Biochemist: How does the starting nanobody sit on its target, PTS sorbose transporter subunit IIC from Bacillota?

Target sequence, possibly a single domain: MGEIVLVRVDDRLIHGQVMTKWSRGMNTNALFVVDNATAKDPFMKDIYTMSSSSSGMTIKVFSEDEVLDYWTKTNFEKFNAILLFKTIAAVDSVIEKGLPVKRLNLGGIAKKADSKFVIPTVAVKPADVELLKKLDEKGVDIFFQTVPDTKSVTFKDALKSL

Starting nanobody: QVQLVETGGGLVQPGGSLRLSCTASGFTYTNYSDHWVRQAPGKGLEWLSSIRWDGGTISYADSVKGRFTISRDNAKNTLYLQMNSLQPDDTAVYFCARIVLLELLNFGIYWGQGTQVTVSS

The two are predicted to dock like this:
Amino acid sequence: MGEIVLVRVDDRLIHGQVMTKWSRGMNTNALFVVDNATAKDPFMKDIYTMSSSSSGMTIKVFSEDEVLDYWTKTNFEKFNAILLFKTIAAVDSVIEKGLPVKRLNLGGIAKKADSKFVIPTVAVKPADVELLKKLDEKGVDIFFQTVPDTKSVTFKDALKSL
Amino acid sequence: QVQLVETGGGLVQPGGSLRLSCTASGFTYTNYSDHWVRQAPGKGLEWLSSIRWDGGTISYADSVKGRFTISRDNAKNTLYLQMNSLQPDDTAVYFCARIVLLELLNFGIYWGQGTQVTVSS
């Protein structure tokens, strides 16, 4: 029986901090990249999944529909997985379709013209805030944190300044 | 200097078969995947198939599944594509490519020069 250990938004998807800091601390044996465009790119899928042999972790790439189907049919087999998304909207999409997300980490979202920083690595725009309010109302535990050894900011605290 | 060289292209009648080869030289890395890609006249690149260095992970595009078979001979450092039931719309330049993983997410993509396949009466 598998587990969704953490859902993280990071617009860079997999990079060293995810592999070393988050996975080591969380009894995790898998990293699942969930991105529709990446799932259709045979070269990028191959690059991510080849990294499995060098990382000691199983890395899989899914579209949004594929990850839902894999969960529904198999409960992720024996994988305790961190799910990595590029955007908050993609997380909202899979939650709407029934993926049981308990905690949402916002770890990396680059600054844009209409966005505000919550932590140095994460800036959110007004549309993102509305999505996060919706997810918070559904009981998703939302927190902003780059790596486990940095200070965590809850969504409720972030709203005070957004 | 690393190199990929395709051979085995040519002219074949509809319904016929060809076997393409791609011989690799100069590569020192052992974590890689090999790919077949084609480009029909006036069209973009179409990915066809891939195989990992250990032969354990094989993938095909839907357009060639059942007709094309990818394989490799590690002793000869050679990648193959067996193409059966060829039709005129299989006419293209066929390329092999190698993706080499150097470190975590540090990779290189290397291309051959291509070999022409023409399916015509």

Structural biologist: It lies along the target's helical stretch from Pro42 to Met50. The binder's Ser33 and His35 hydrogen-bond to target Asp46, and its Arg52 adds a salt bridge. Framework Trp47 and Trp111 meet target Phe43, while hydrophobic CDR3 residues cover target Ile47 and Met50 and reach Ile14, Met19 and Tyr48. Numbering is sequential along each chain, not by an antibody scheme. None of these binders has been made or tested; structures and outcomes alike are predictions.

Biochemist: With that as the template, what does L101W do?

Structural biologist: It ranks worse. Leu101, in CDR3, rests against target Met50. The much larger indole may not fit there, though the design has no reliable pose to confirm that.

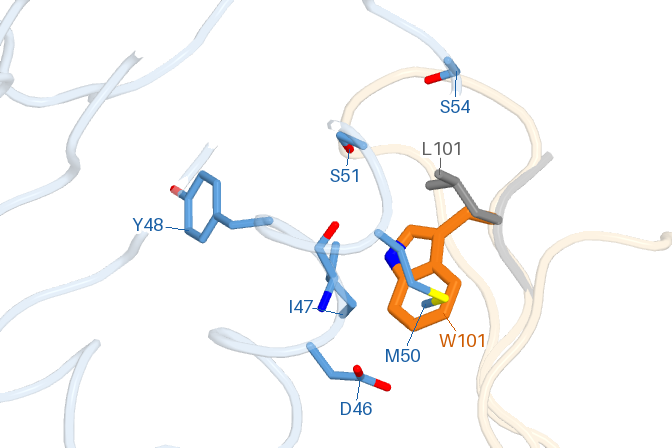
L101W is overlaid on the template's pose, with the old side chain gray, the new one orange, and target residues including Ile47, Met50 and Ser51 blue. Here and below, any dashes link polar atoms that lie close in one sampled model; some don't hold up in repeat predictions, and the text doesn't count them.

Biochemist: What about S33M+R52Y+F107I?

Structural biologist: That is predicted to destabilize the complex. In the template, Ser33 and Arg52 engage target Asp46, Arg52 also contacts target Thr49 and Met50, and Phe107 covers target Ile47. The new contacts are uncertain. Losing the hydroxyl and positive charge beside Asp46 could matter, as could the smaller residue at 107.

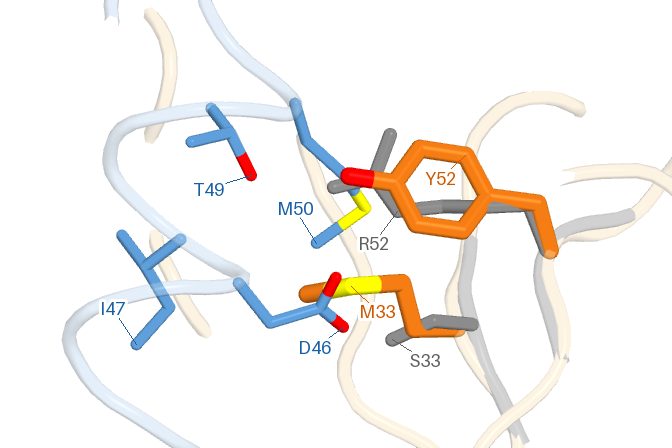
R52Y and S33M are overlaid on the template's pose near target Asp46, Thr49 and Met50.

Biochemist: And R52S+L101G+F107Y?

Structural biologist: It also ranks worse, and cannot be placed with confidence. Serine and glycine would strip away side chains that cover target Met50, while tyrosine adds a hydroxyl near nonpolar target Ile47. Their effects cannot be separated.

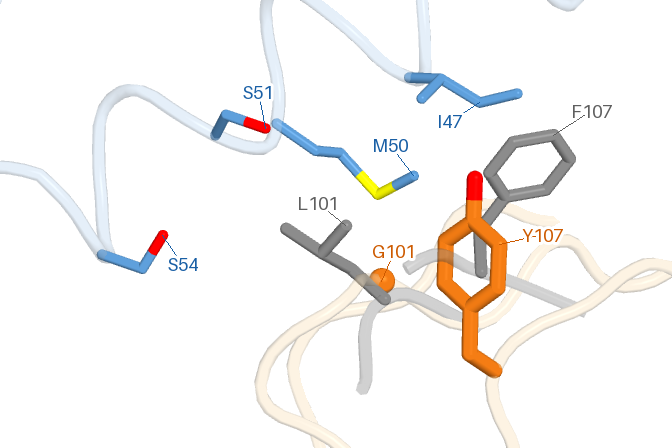
F107Y and L101G are overlaid on the template's pose near target Ile47, Met50 and Ser51.

Biochemist: How does N31W+L104F fare?

Structural biologist: This design ranks better and becomes the template. In CDR1, Asn31 only grazes target Met50 and Ser53, whereas Trp31 lies against Ser53 and Ser54. In CDR3, Phe104 trades leucine's contact with target Met19 for Ser51, Ser55 and Ile59. Small serines plausibly let broad rings settle close to the helix. The binder's Trp53 also gains target Ser53, and its Leu105 backbone hydrogen-bonds to target Ser51, although Trp111 loses target Phe43.

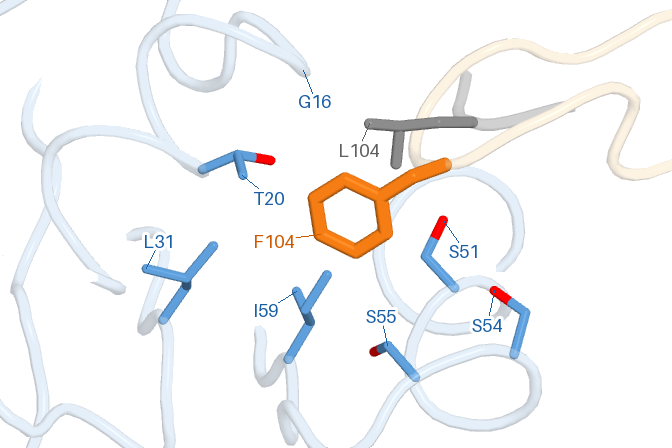
L104F is shown with target residues including Ser51, Ser55 and Ile59.

Biochemist: What follows from W31N+L101F?

Structural biologist: It ranks far worse, with no dependable pose. It removes the indole from target Ser53 and Ser54 and puts a ring where Leu101 now brushes target Met50, Ser51 and Ser54. Lost packing, crowding or both could be responsible.

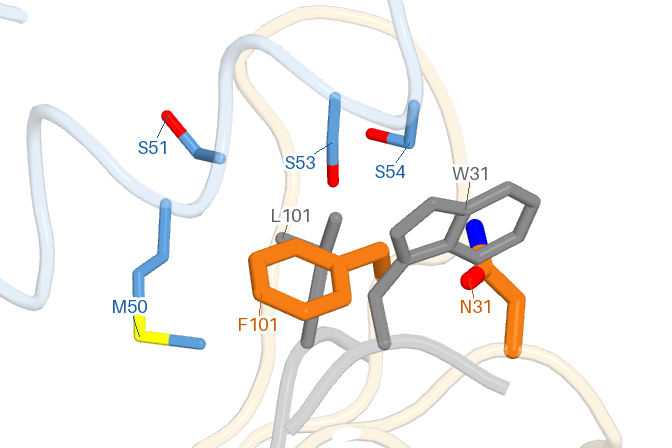
L101F and W31N appear beside target Met50, Ser51, Ser53 and Ser54.

Biochemist: And L101Y alone?

Structural biologist: That change is predicted to destabilize the complex greatly. Tyrosine's contacts are unresolved, but together with L101W it suggests that leucine's light contact does not mean there is room for an aromatic ring.

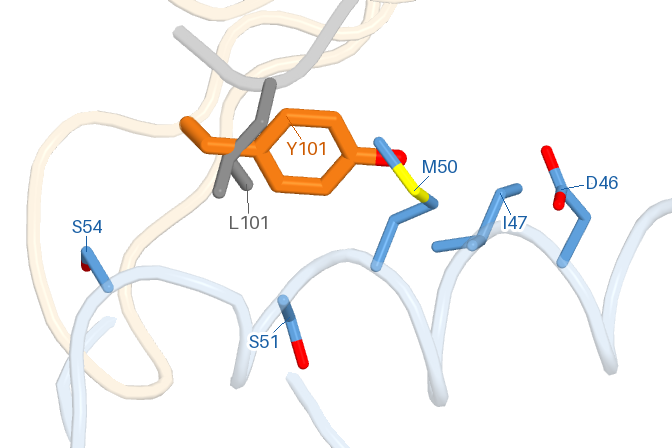
L101Y is shown near target Ile47, Met50, Ser51 and Ser54.

Biochemist: What does W31M do?

Structural biologist: The ranking is about the same, so the template keeps Trp31. Met31 retains target Ser54 but not Ser53. The binder's Trp53 also loses Ser53, while its Trp47 gains packing against target Phe43. A long nonpolar side chain apparently can stand in for the ring.

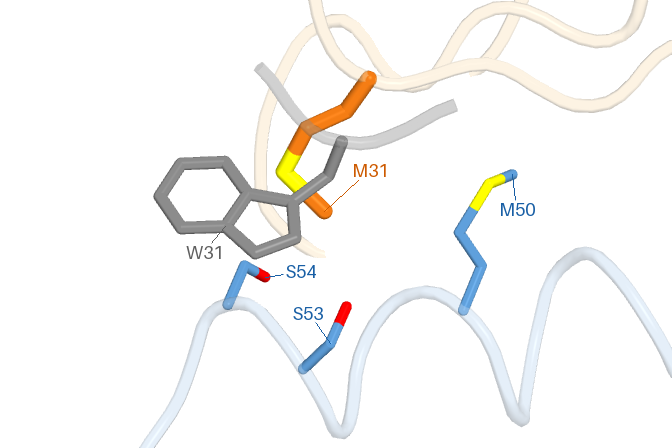
W31M appears with target Met50, Ser53 and Ser54.

Biochemist: How about Y32F+R52L+F104R?

Structural biologist: The combination is predicted to stabilize the complex and becomes the template. Binder residue 32 only skims target Met50 with either ring. In CDR2, Leu52 simply rests against target Asp46, giving up arginine's salt bridge, its Thr49 hydrogen bond and its Met50 packing. Arg104 replaces the ring's packing with a backbone hydrogen bond to target Ser51, while Leu105 loses its own bond to Ser51 and its contact with target Ile59.

On the other hand, the binder's Trp31, Ser33 and Val37 gain packing against target Met50, Asp46 and Phe43, respectively. That may outweigh the losses, but the contacts alone do not clearly explain the result.

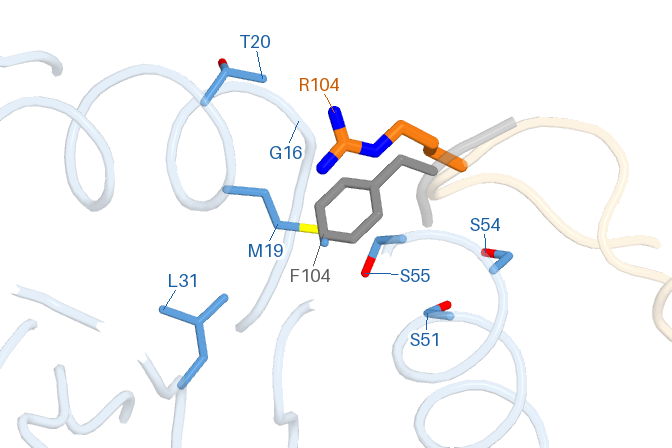
F104R is shown among target Met19, Thr20, Ser51 and Ser55.

Biochemist: What happens with W31N on this template?

Structural biologist: It ranks far worse. Trp31 spans target Met50, Ser53 and Ser54, and with asparagine no convincing pose emerges. This single change isolates position 31, where a short polar amide probably cannot cover the same surface.

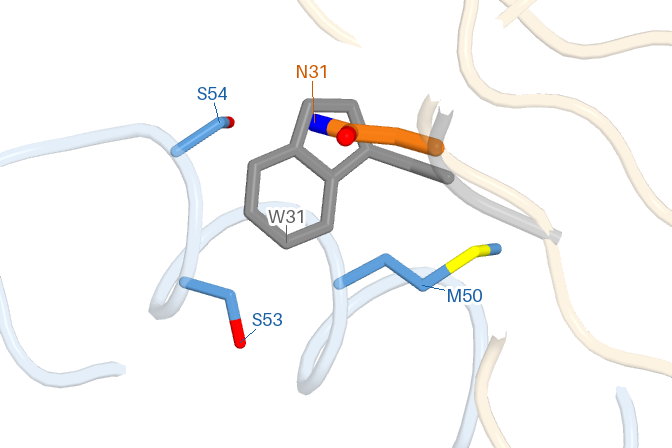
W31N appears beside target Met50, Ser53 and Ser54.

Biochemist: And H35G+I109Y?

Structural biologist: The pair is predicted to destabilize the complex severely. Binder His35 and Ile109 both touch target Phe43, and His35 also packs against and hydrogen-bonds to target Asp46. Glycine could leave a cavity and tyrosine could crowd Phe43, but the new arrangement is uncertain.

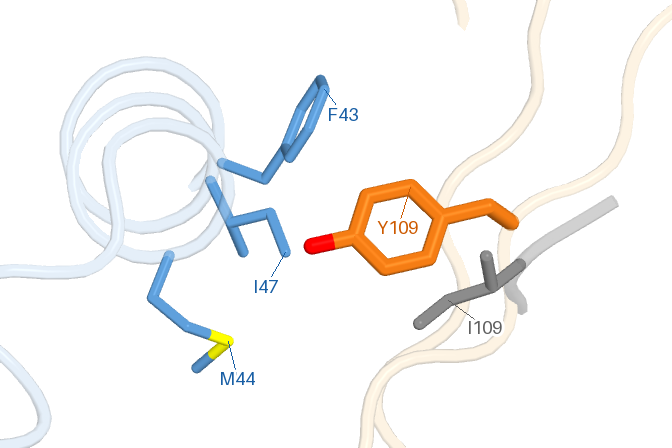
I109Y is shown with target Phe43, Met44 and Ile47.

Biochemist: Where does L101H+F107G rank?

Structural biologist: Far worse than the template, and without a trustworthy pose. Leu101 and Phe107 cover target Met50 and Ile47, respectively. A polar ring and a missing side chain would presumably serve that greasy patch poorly.

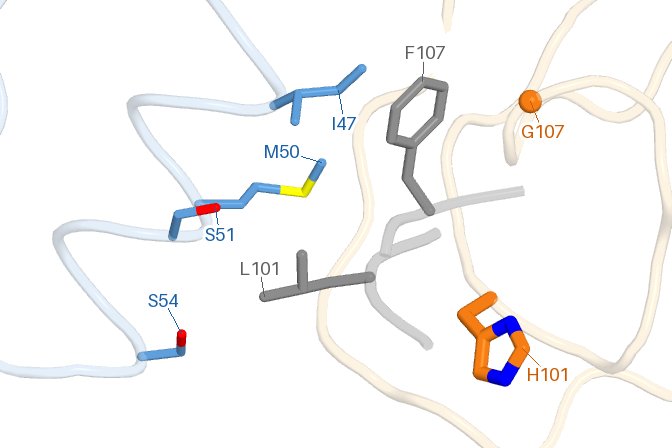
L101H and F107G are overlaid on the template's pose near target Ile47 and Met50.

Biochemist: What about W31H+S33I+H35S?

Structural biologist: It ranks worse, and the binder shifts. His31 has no steady contact to replace tryptophan's. Ile33 meets target Met50 instead of hydrogen-bonding to Asp46, and Ser35 scarcely reaches histidine's partners, target Phe43 and Asp46. The binder's Trp47 now touches Asp46, while its Ser50 hydrogen-bonds to Asp46 and touches Met50. However, its Leu52 loses Asp46, and its Trp53 loses target Met50 and Ser53. The replacement contacts seem to compensate only partly.

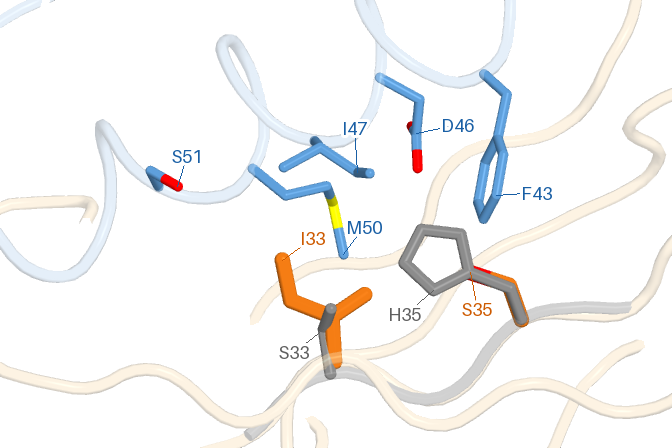
S33I and H35S appear near target Phe43, Asp46 and Met50, with the template overlaid on the new pose.

Biochemist: How does L101F+F107R+I109L compare?

Structural biologist: It is predicted to destabilize the complex markedly. These CDR3 positions cover target Met50, Ile47 and Phe43, respectively, and their replacements cannot be located reliably. A ring at 101 and a charge against Ile47 are both plausible liabilities, and the altered branching at 109 may contribute.

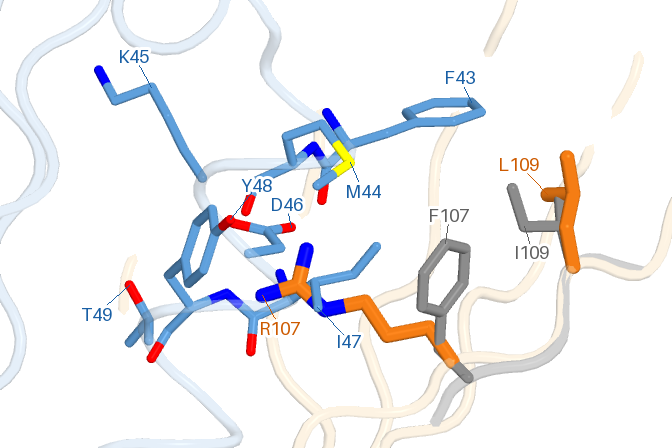
F107R and I109L are overlaid on the template's pose near target Phe43, Met44 and Ile47.

Biochemist: And W31N+L52R+I99V?

Structural biologist: That design ranks far worse, with its placement unresolved. Arginine could restore the salt bridge to target Asp46, but W31N is already costly alone. Valine also shortens Ile99, which reaches from CDR3 to target Phe43, Ile47 and Met50.

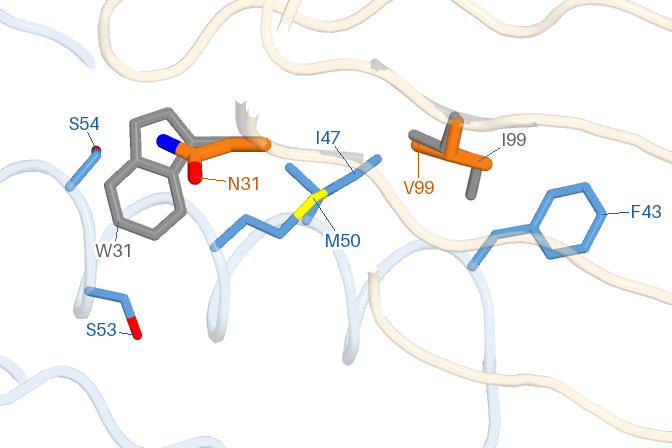
I99V and W31N are overlaid on the template's pose near target Phe43, Ile47, Met50 and Ser54.

Biochemist: What does S33G+L52D do?

Structural biologist: It ranks far worse too. Both template residues contact target Asp46. No firm pose is available, but glycine removes the hydrogen-bonding hydroxyl, and aspartate would likely repel the target's carboxylate.

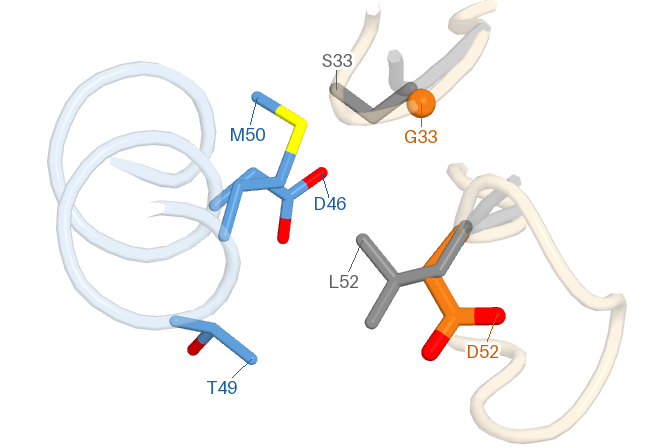
L52D and S33G are overlaid on the template's pose near target Asp46, Thr49 and Met50.

Biochemist: And R104F?

Structural biologist: It ranks better and is carried forward. Where Arg104 offers a backbone hydrogen bond to target Ser51, Phe104 nestles against target Ile14, Ser51, Ser55 and Ile59, and the binder's Leu105 regains its backbone bond to Ser51. The isoleucines probably suit a nonpolar ring better than a charge. This suggests that the earlier gain comes from Y32F, R52L or both, despite F104R.

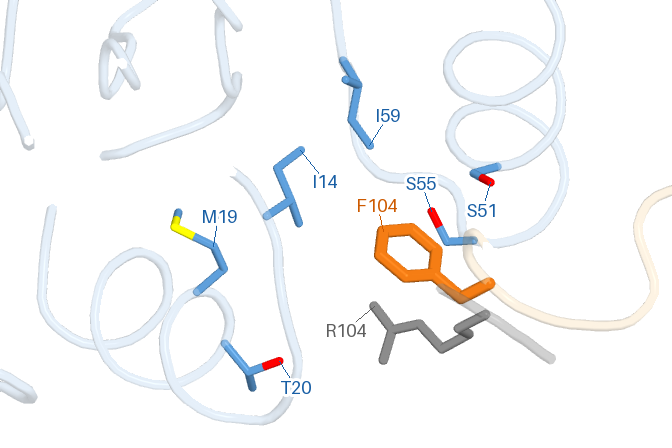
R104F is shown among target Ile14, Ser51, Ser55 and Ile59.

Biochemist: Which design is best overall?

Structural biologist: That one, carrying N31W+Y32F+R52L+L104F. It ranks far better than the start, and its predicted interface is moderately confident.

Final nanobody: QVQLVETGGGLVQPGGSLRLSCTASGFTYTWFSDHWVRQAPGKGLEWLSSILWDGGTISYADSVKGRFTISRDNAKNTLYLQMNSLQPDDTAVYFCARIVLLEFLNFGIYWGQGTQVTVSS

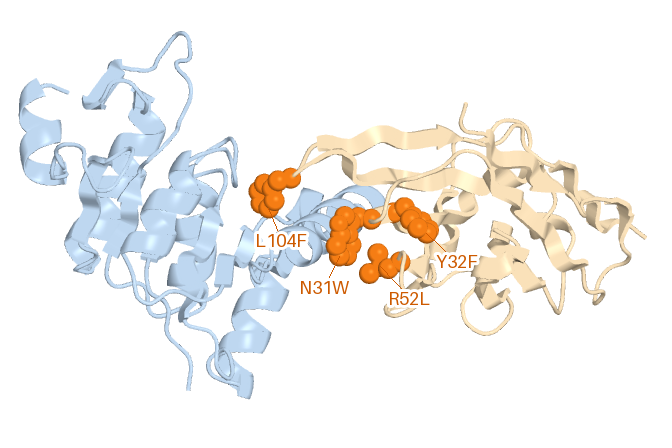
The whole final complex shows the target in pale blue and the binder in pale orange, with side chains that differ from the start as orange spheres.

Biochemist: So what does this target want from a binder?

Structural biologist: The predictions favor broad nonpolar coverage of the helix, with hydrogen bonds at target Asp46 and Ser51. Single changes give the clearest guidance: tryptophan or methionine at binder position 31, beside target Ser54; phenylalanine at 104, against target Ile14 and Ile59; and leucine at 101, over target Met50. They disfavor asparagine at 31, arginine at 104 and large aromatics at 101.

With less certainty, because these positions change only in combination, they favor keeping binder Ser33 and His35 bonded to Asp46, and binder Ile99, Phe107 and Ile109 over the target's Phe43 and Ile47 patch. Leucine serves at 52, so a salt bridge appears dispensable. Designs that put an acid beside Asp46, a charge against Ile47 or glycine in place of a contacting side chain all rank worse.